The target is holo-[acyl-carrier-protein] synthase from bacteria.

Target sequence: MIRTGTDIVEVNRVRKIIKSYGNKFLSKIFTKAEIVYCNSQRDPAVHFAGKFSAKESIKKALSKEFRISSLKFNKLSILNDDNGRPYLDTNLFPISNLDISISHTKTHAISVAILSNA

Starting binder: QFSEEFKKAVREFFGLKPDDTIEEAVSKFMDFDDKYEEELSDEEFSKLIEQALEELAKFLRKKANEEEKEEIVWLLSILLDEELLSIFKKYLYQ

Structure prediction before any mutation:
Amino acid sequence: MIRTGTDIVEVNRVRKIIKSYGNKFLSKIFTKAEIVYCNSQRDPAVHFAGKFSAKESIKKALSKEFRISSLKFNKLSILNDDNGRPYLDTNLFPISNLDISISHTKTHAISVAILSNA
Amino acid sequence: QFSEEFKKAVREFFGLKPDDTIEEAVSKFMDFDDKYEEELSDEEFSKLIEQALEELAKFLRKKANEEEKEEIVWLLSILLDEELLSIFKKYLYQ
Repeated sequence: MIRTGTDIVEVNRVRKIIKSYGNKFLSKIFTKAEIVYCNSQRDPAVHFAGKFSAKESIKKALSKEFRISSLKFNKLSILNDDNGRPYLDTNLFPISNLDISISHTKTHAISVAILSNA
Repeated sequence: QFSEEFKKAVREFFGLKPDDTIEEAVSKFMDFDDKYEEELSDEEFSKLIEQALEELAKFLRKKANEEEKEEIVWLLSILLDEELLSIFKKYLYQ
């Protein structure tokens, strides 16, 4: 069985919230590793939007298999490999059959999450 | 009935002032949610969060235009489960 989740988010919507609430908002949604990574990028809001979109996609993919009402986004950590490719940290959230992909423009971030069960 | 710890928490740590901005009010809610989740029973925390959401909604009804309300609903949709979000929206748009 394959389950999917997709999400698209406007970067400027994320940028406005970060401007208004700063680390108070960021710490509710992102891990410290994610915050460090995104803030190291040329336009942090683009990368925060990408990781946020991916977490929404994960939540949607899990909605039938997991109690999503208690899933806190800062308990998901989307890391980047040496090529910048995103992946879910399975040490923090132990699930081995969930894959993600993220793409963005200057104005929008989109993601997909794929849960593959036997 | 609410415990004295619950009543004290409402008095001391969640208070919206007439001169607070919308951003300050939302920030206070975020701080409140983090603080009490660990200190209260699940039942007391659930009741406290609903009360805090009602107070935030009352504040926003007085201070926020429709665009600002939509933005806060979107923000809270990220932070709250569906049940709590539904309760907040009921208070906000009543």

All structures and effects on binding below are computed rather than measured, and reflect how a predictive model judged the interface.

## Round 1

With p.Ser27Asp + p.Glu37Thr, both in binder helix 2, predicted affinity fell. Asp27 added a salt bridge to target Lys24, which serine had only rested against, but Thr37 gave up one to target Lys72. The trade was apparently unfavorable, and the starting design stayed.

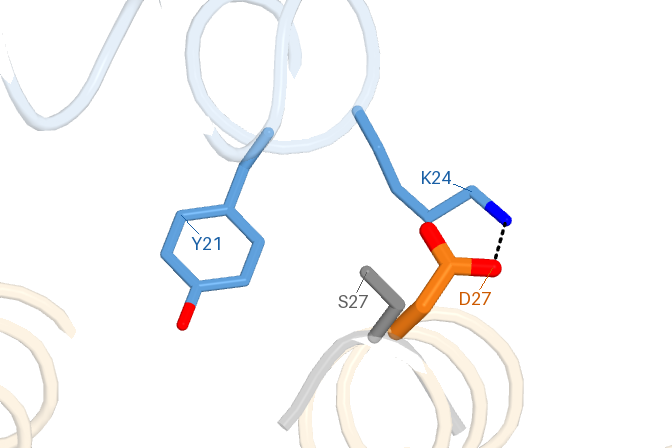
p.Ser27Asp beside target Tyr21 and Lys24, with the old side chain gray, the new one orange and target residues blue. Here and below, any dashes link polar atoms that lie close in one sampled model; a bond that most other predictions lack is treated as absent in the text.

## Round 2

The combination p.Val26Leu + p.Asp31Glu + p.Ile72Met + p.Asp81Glu was predicted to be harmful and was dropped. Binder positions 26, 31 and 81 kept their respective target partners, Tyr21, Lys24 and Ser69, while Met72 had none. Binder Glu23 lost its hydrogen bond to target Ser20, but these small shifts don't identify a culprit.

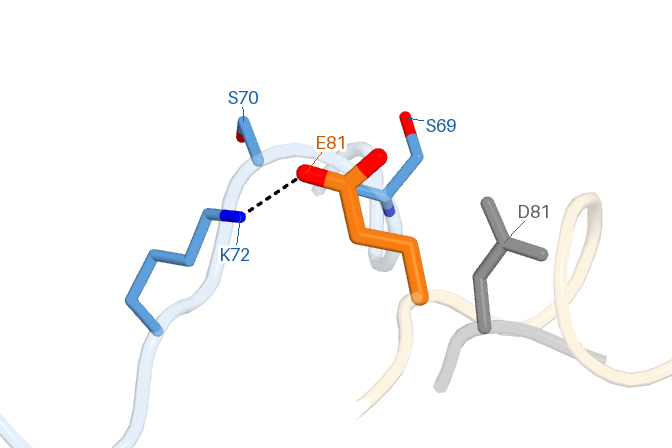
p.Asp81Glu near target Ser69, Ser70 and Lys72.

## Round 3

After p.Glu71Trp + p.Leu79Tyr in binder helix 4, computed binding went down sharply. Trp71 lay against target Arg13, Lys16 and Ile17, at the cost of glutamate's salt bridge to Arg13. Tyr79 reached target Ile29 as well as Lys28. The extra bulk may not have compensated for the lost charge pairing.

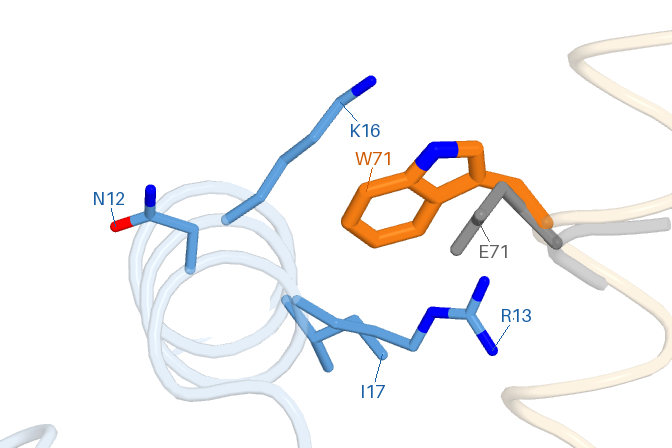
p.Glu71Trp with target Arg13, Lys16 and Ile17.

## Round 4

With p.Glu23Val + p.Ile78Met, predicted affinity rose, and both substitutions were carried forward. Val23 in helix 2 stayed against target Ser20 and Tyr21, though without the hydrogen bond to Ser20. In helix 4, Met78 kept target Phe52 and exchanged Ile29 for Phe25. Flexible methionine may suit those aromatic rings, but either substitution could account for the gain.

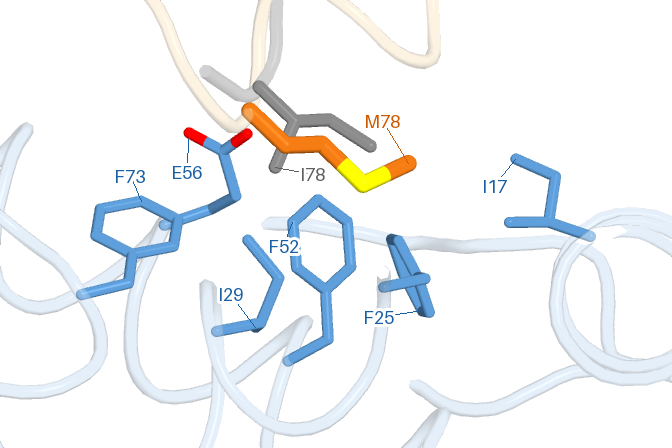
p.Ile78Met among target Phe25, Ile29 and Phe52.

## Round 5

Next, p.Asp33Asn + p.Trp74Gln lowered computed binding relative to the best design so far. Trp74 in helix 4 had covered target Val9, Arg13 and Ile17, whereas polar glutamine met only Arg13. Two salt bridges also disappeared, from binder position 33 to target Lys28 and from binder Glu71 to target Arg13.

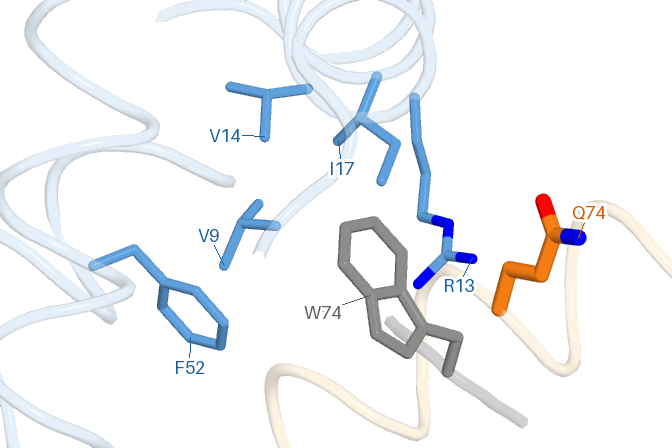
p.Trp74Gln facing target Val9, Arg13 and Ile17.

## Round 6

At the same positions, p.Asp33Ser + p.Trp74Tyr was predicted to be helpful and became the best design so far. Ser33 also surrendered the salt bridge to target Lys28, but Tyr74 held both Arg13 and Ile17 on the target. The contrast with round 5 suggests that this bridge was dispensable and an aromatic ring at 74 valuable.

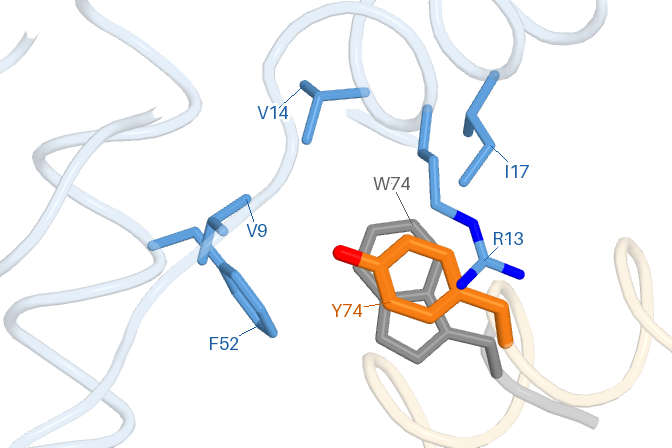
p.Trp74Tyr facing target Val9, Arg13 and Ile17.

## Round 7

The pair p.Met30Leu + p.Leu75Met left predicted affinity about level and was not kept. Leu30 in helix 2 still met target Tyr21, Lys24 and Lys28, and Met75 in helix 4 still met target Ile17, Tyr21 and Phe25. Both sites seemed to tolerate a similarly sized hydrophobic side chain.

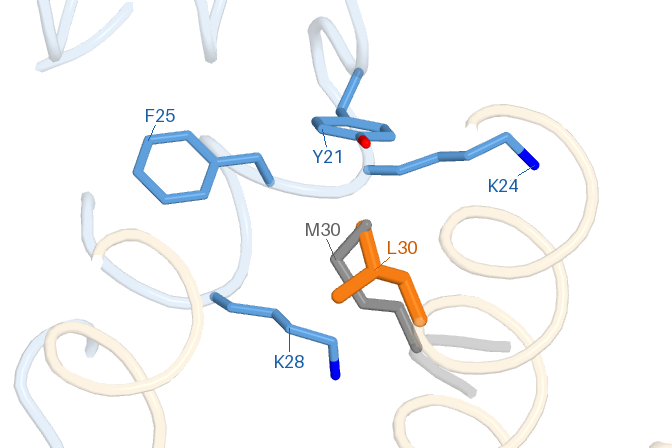
p.Met30Leu beside target Tyr21, Lys24 and Lys28.

## Round 8

With p.Val23Lys + p.Glu67Lys, computed binding hardly moved, and neither substitution was adopted. Lys23 preserved valine's contact with target Tyr21, perhaps through its hydrocarbon stem, and also touched Ser20. Position 67 in binder helix 4 had no lasting target contact with either charge.

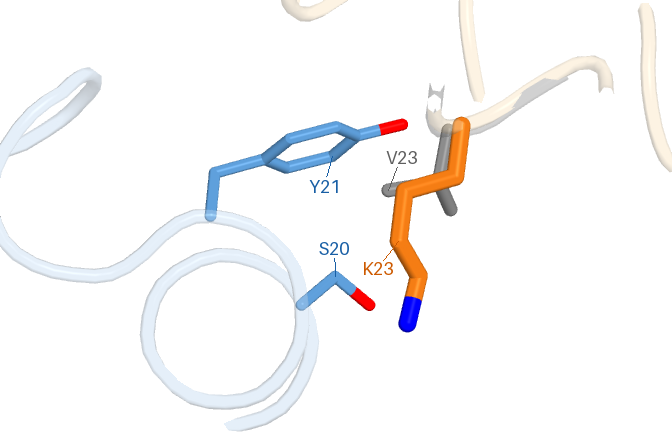
p.Val23Lys next to target Ser20 and Tyr21.

## Round 9

Together, p.Lys17Leu + p.Met30Leu + p.Asp34Ala + p.Glu44Asp raised predicted affinity, and all four were kept. In helix 2, Leu30 stayed on target Tyr21 and Lys24 but left Lys28. Ala34 lost aspartate's salt bridge to Lys28, and binder Glu37 formed one instead, while binder Met78 gained target Ile29. That rearrangement may explain the result, though binder positions 17 and 44 could have contributed without touching the target.

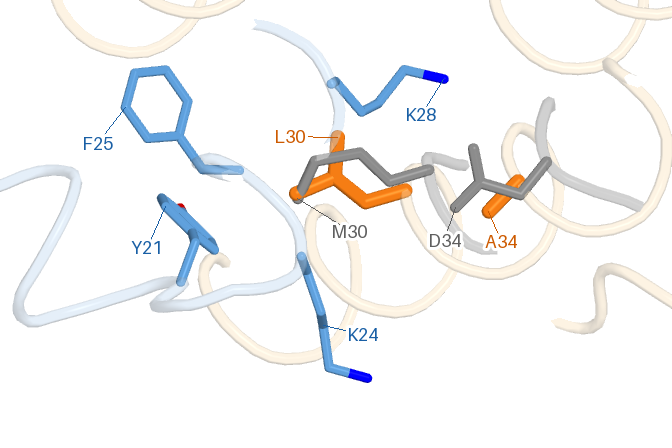
p.Met30Leu and p.Asp34Ala near target Tyr21, Lys24 and Lys28.

## Round 10

After p.Ser27Thr + p.Phe45Asp, predicted affinity fell steeply. Thr27 leaned on target Lys24 as serine had, and position 45 in helix 3 had no lasting target contact before or after. Yet binder Val23, Glu71 and Leu75 lost interactions with target Tyr21, Arg13 and Phe25, respectively. Replacing phenylalanine with a charge may have disturbed the binder's own fold.

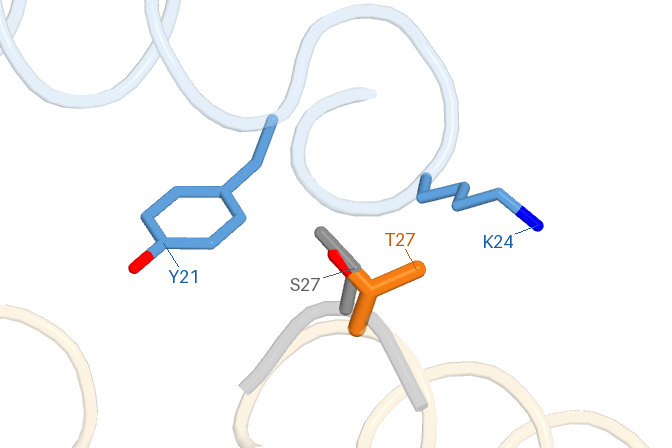
p.Ser27Thr alongside target Tyr21 and Lys24.

## Round 11

The set p.Leu30Met + p.Ala34Gln + p.Glu71His + p.Leu75Phe was predicted to be very harmful. His71 touched target Lys16 instead of pairing with Arg13. Met30 and Phe75 kept their partners and Gln34 found none, but binder Met78 and Leu79 lost target Ile29 and Phe25, respectively, possibly crowded by the new ring. New polar contacts from binder Asp81 evidently did not compensate.

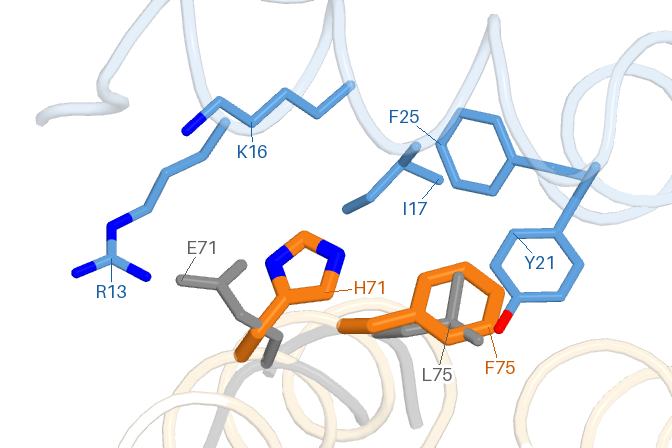
p.Leu75Phe and p.Glu71His with target Arg13, Lys16, Ile17, Tyr21 and Phe25.

## Round 12

With p.Ser27Arg + p.Asp31Thr + p.Asp42Ser + p.Asp81Asn, computed binding went down. Arg27 gained a hydrogen bond to the backbone of target Ser20. However, Thr31 made only a hydrogen bond to target Lys24 in place of a salt bridge, and Ser42 in helix 3 lost the bridge to target Lys72. Removing three acids while adding arginine probably suited this positively charged surface poorly.

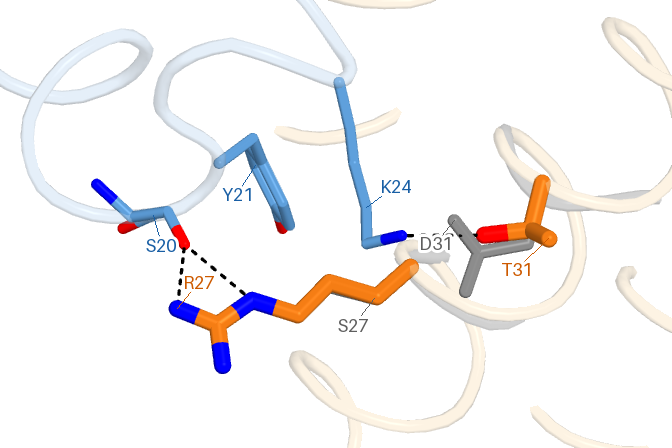
p.Ser27Arg and p.Asp31Thr near target Ser20, Tyr21 and Lys24.

## Round 13

The substitutions p.Glu39Leu + p.Glu67Lys were predicted to be harmless but brought no gain, so the best design so far stood. Neither position, in helices 2 and 4, engaged the target. Binder Glu71 lost its salt bridge to target Arg13, suggesting that this loss need not always be costly.

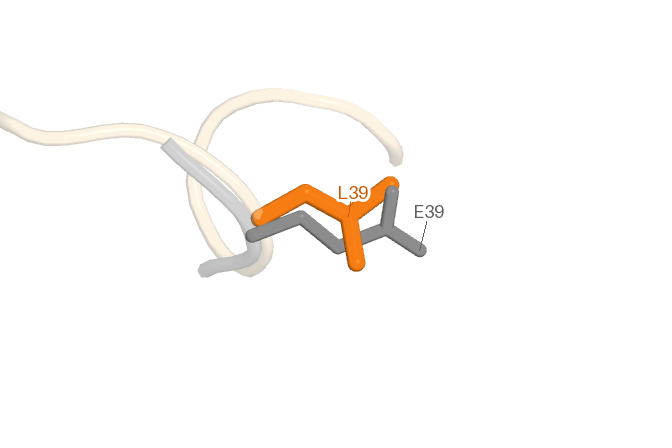
p.Glu39Leu, with no target residue close enough to draw.

## Round 14

With p.Glu70Ala + p.Leu79Glu in helix 4, predicted affinity fell sharply. Position 70 only grazed target Arg13 either way. Leu79 had nestled against target Phe25, Lys28 and Ile29, whereas glutamate paired with Lys28 and abandoned both hydrophobic partners. The new salt bridge was probably a poor replacement for that packing.

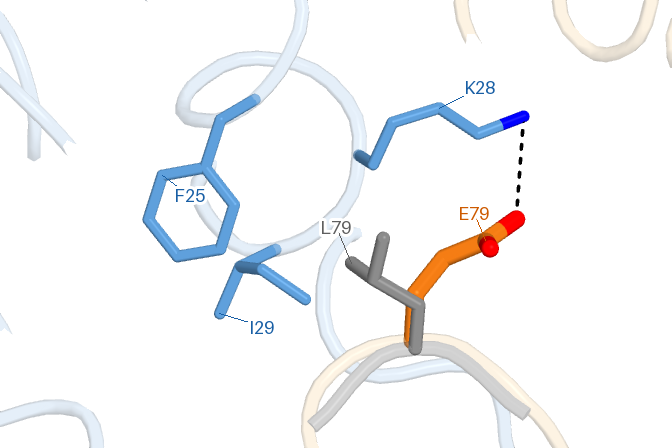
p.Leu79Glu beside target Phe25, Lys28 and Ile29.

## Round 15

The pair p.Val23Leu + p.Tyr74Trp sent computed binding far down. Both larger residues kept their predecessors' contacts, and Leu23 added target Ser20. Elsewhere, binder Leu75 and Leu79 came off target Phe25, and binder Met78 off target Ile29. Tryptophan had been accommodated in earlier designs, but here the added bulk may have prevented close packing.

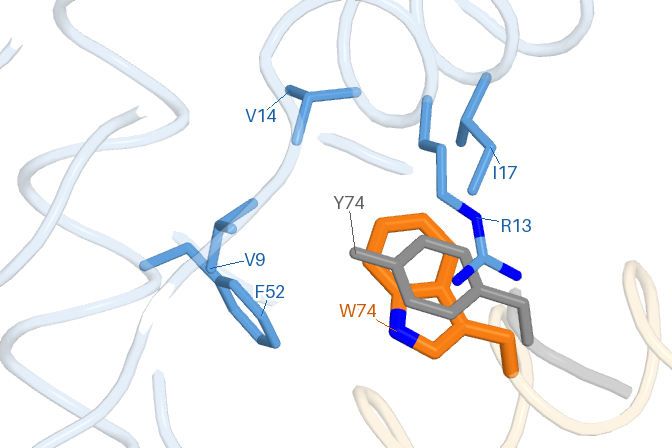
p.Tyr74Trp near target Arg13, Ile17 and Phe52.

## Round 16

The combination p.Val26Glu + p.Leu30Glu + p.Ser33Asp + p.Leu75Glu was predicted to be severely harmful. The binder could not be placed reliably, so its new contacts are unknown. Binder Val26, Leu30 and Leu75 had all gathered around target Tyr21, and charging them likely dismantled that hydrophobic cluster.

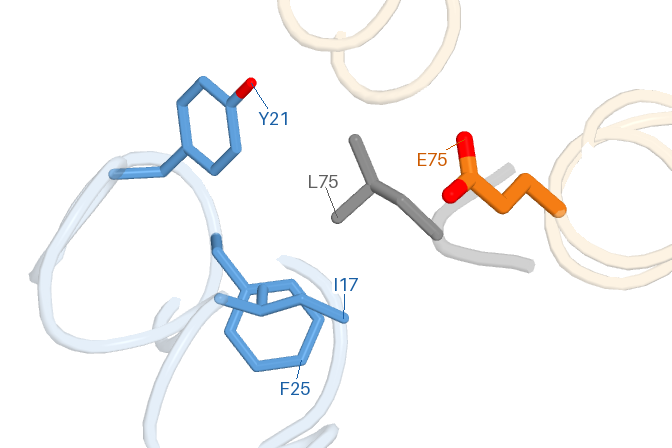
p.Leu75Glu, laid onto the earlier design's pose, with target Ile17, Tyr21 and Phe25.

## What the predictions favor

The best design came from round 9, with a confidently modelled interface and predicted affinity far above the start. It carried p.Lys17Leu + p.Glu23Val + p.Met30Leu + p.Asp33Ser + p.Asp34Ala + p.Glu44Asp + p.Trp74Tyr + p.Ile78Met.

Final binder: QFSEEFKKAVREFFGLLPDDTIVEAVSKFLDFSAKYEEELSDEDFSKLIEQALEELAKFLRKKANEEEKEEIVYLLSMLLDEELLSIFKKYLYQ

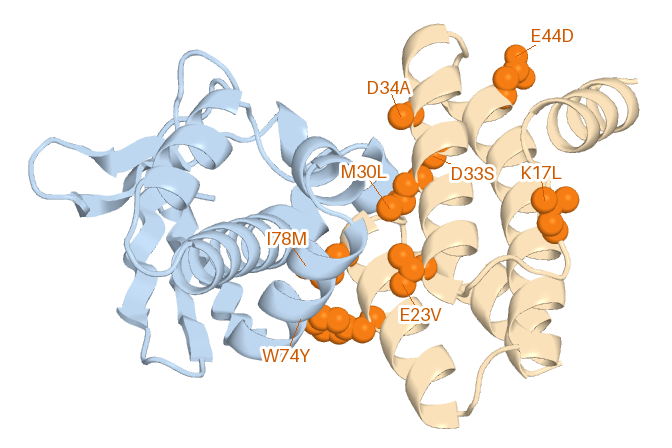
The final complex, with the target pale blue, the binder pale orange and side chains that differ from the start as orange spheres.

The predictions favor a hydrophobic center built from two binder helices. On helix 2, Val23, Val26 and Leu30 surround target Tyr21. On helix 4, Tyr74 lays a ring against target Arg13 and Ile17, while the medium-sized Leu75, Met78 and Leu79 share target Phe25 and between them cover Ile29 and Phe52.

Around that center, they favor acids facing the target's positive charges: binder Asp31, Glu37, Asp42 and Glu71 pair with target Lys24, Lys28, Lys72 and Arg13, respectively. Binder positions 33 and 34 can be small and neutral.

Because substitutions always came in groups, single-position preferences remain inferences. Still, the predictions argue against putting charge in the hydrophobic center, adding bulky rings to helix 4, stripping several acids from the rim, or charging a residue like binder Phe45 that may support the fold.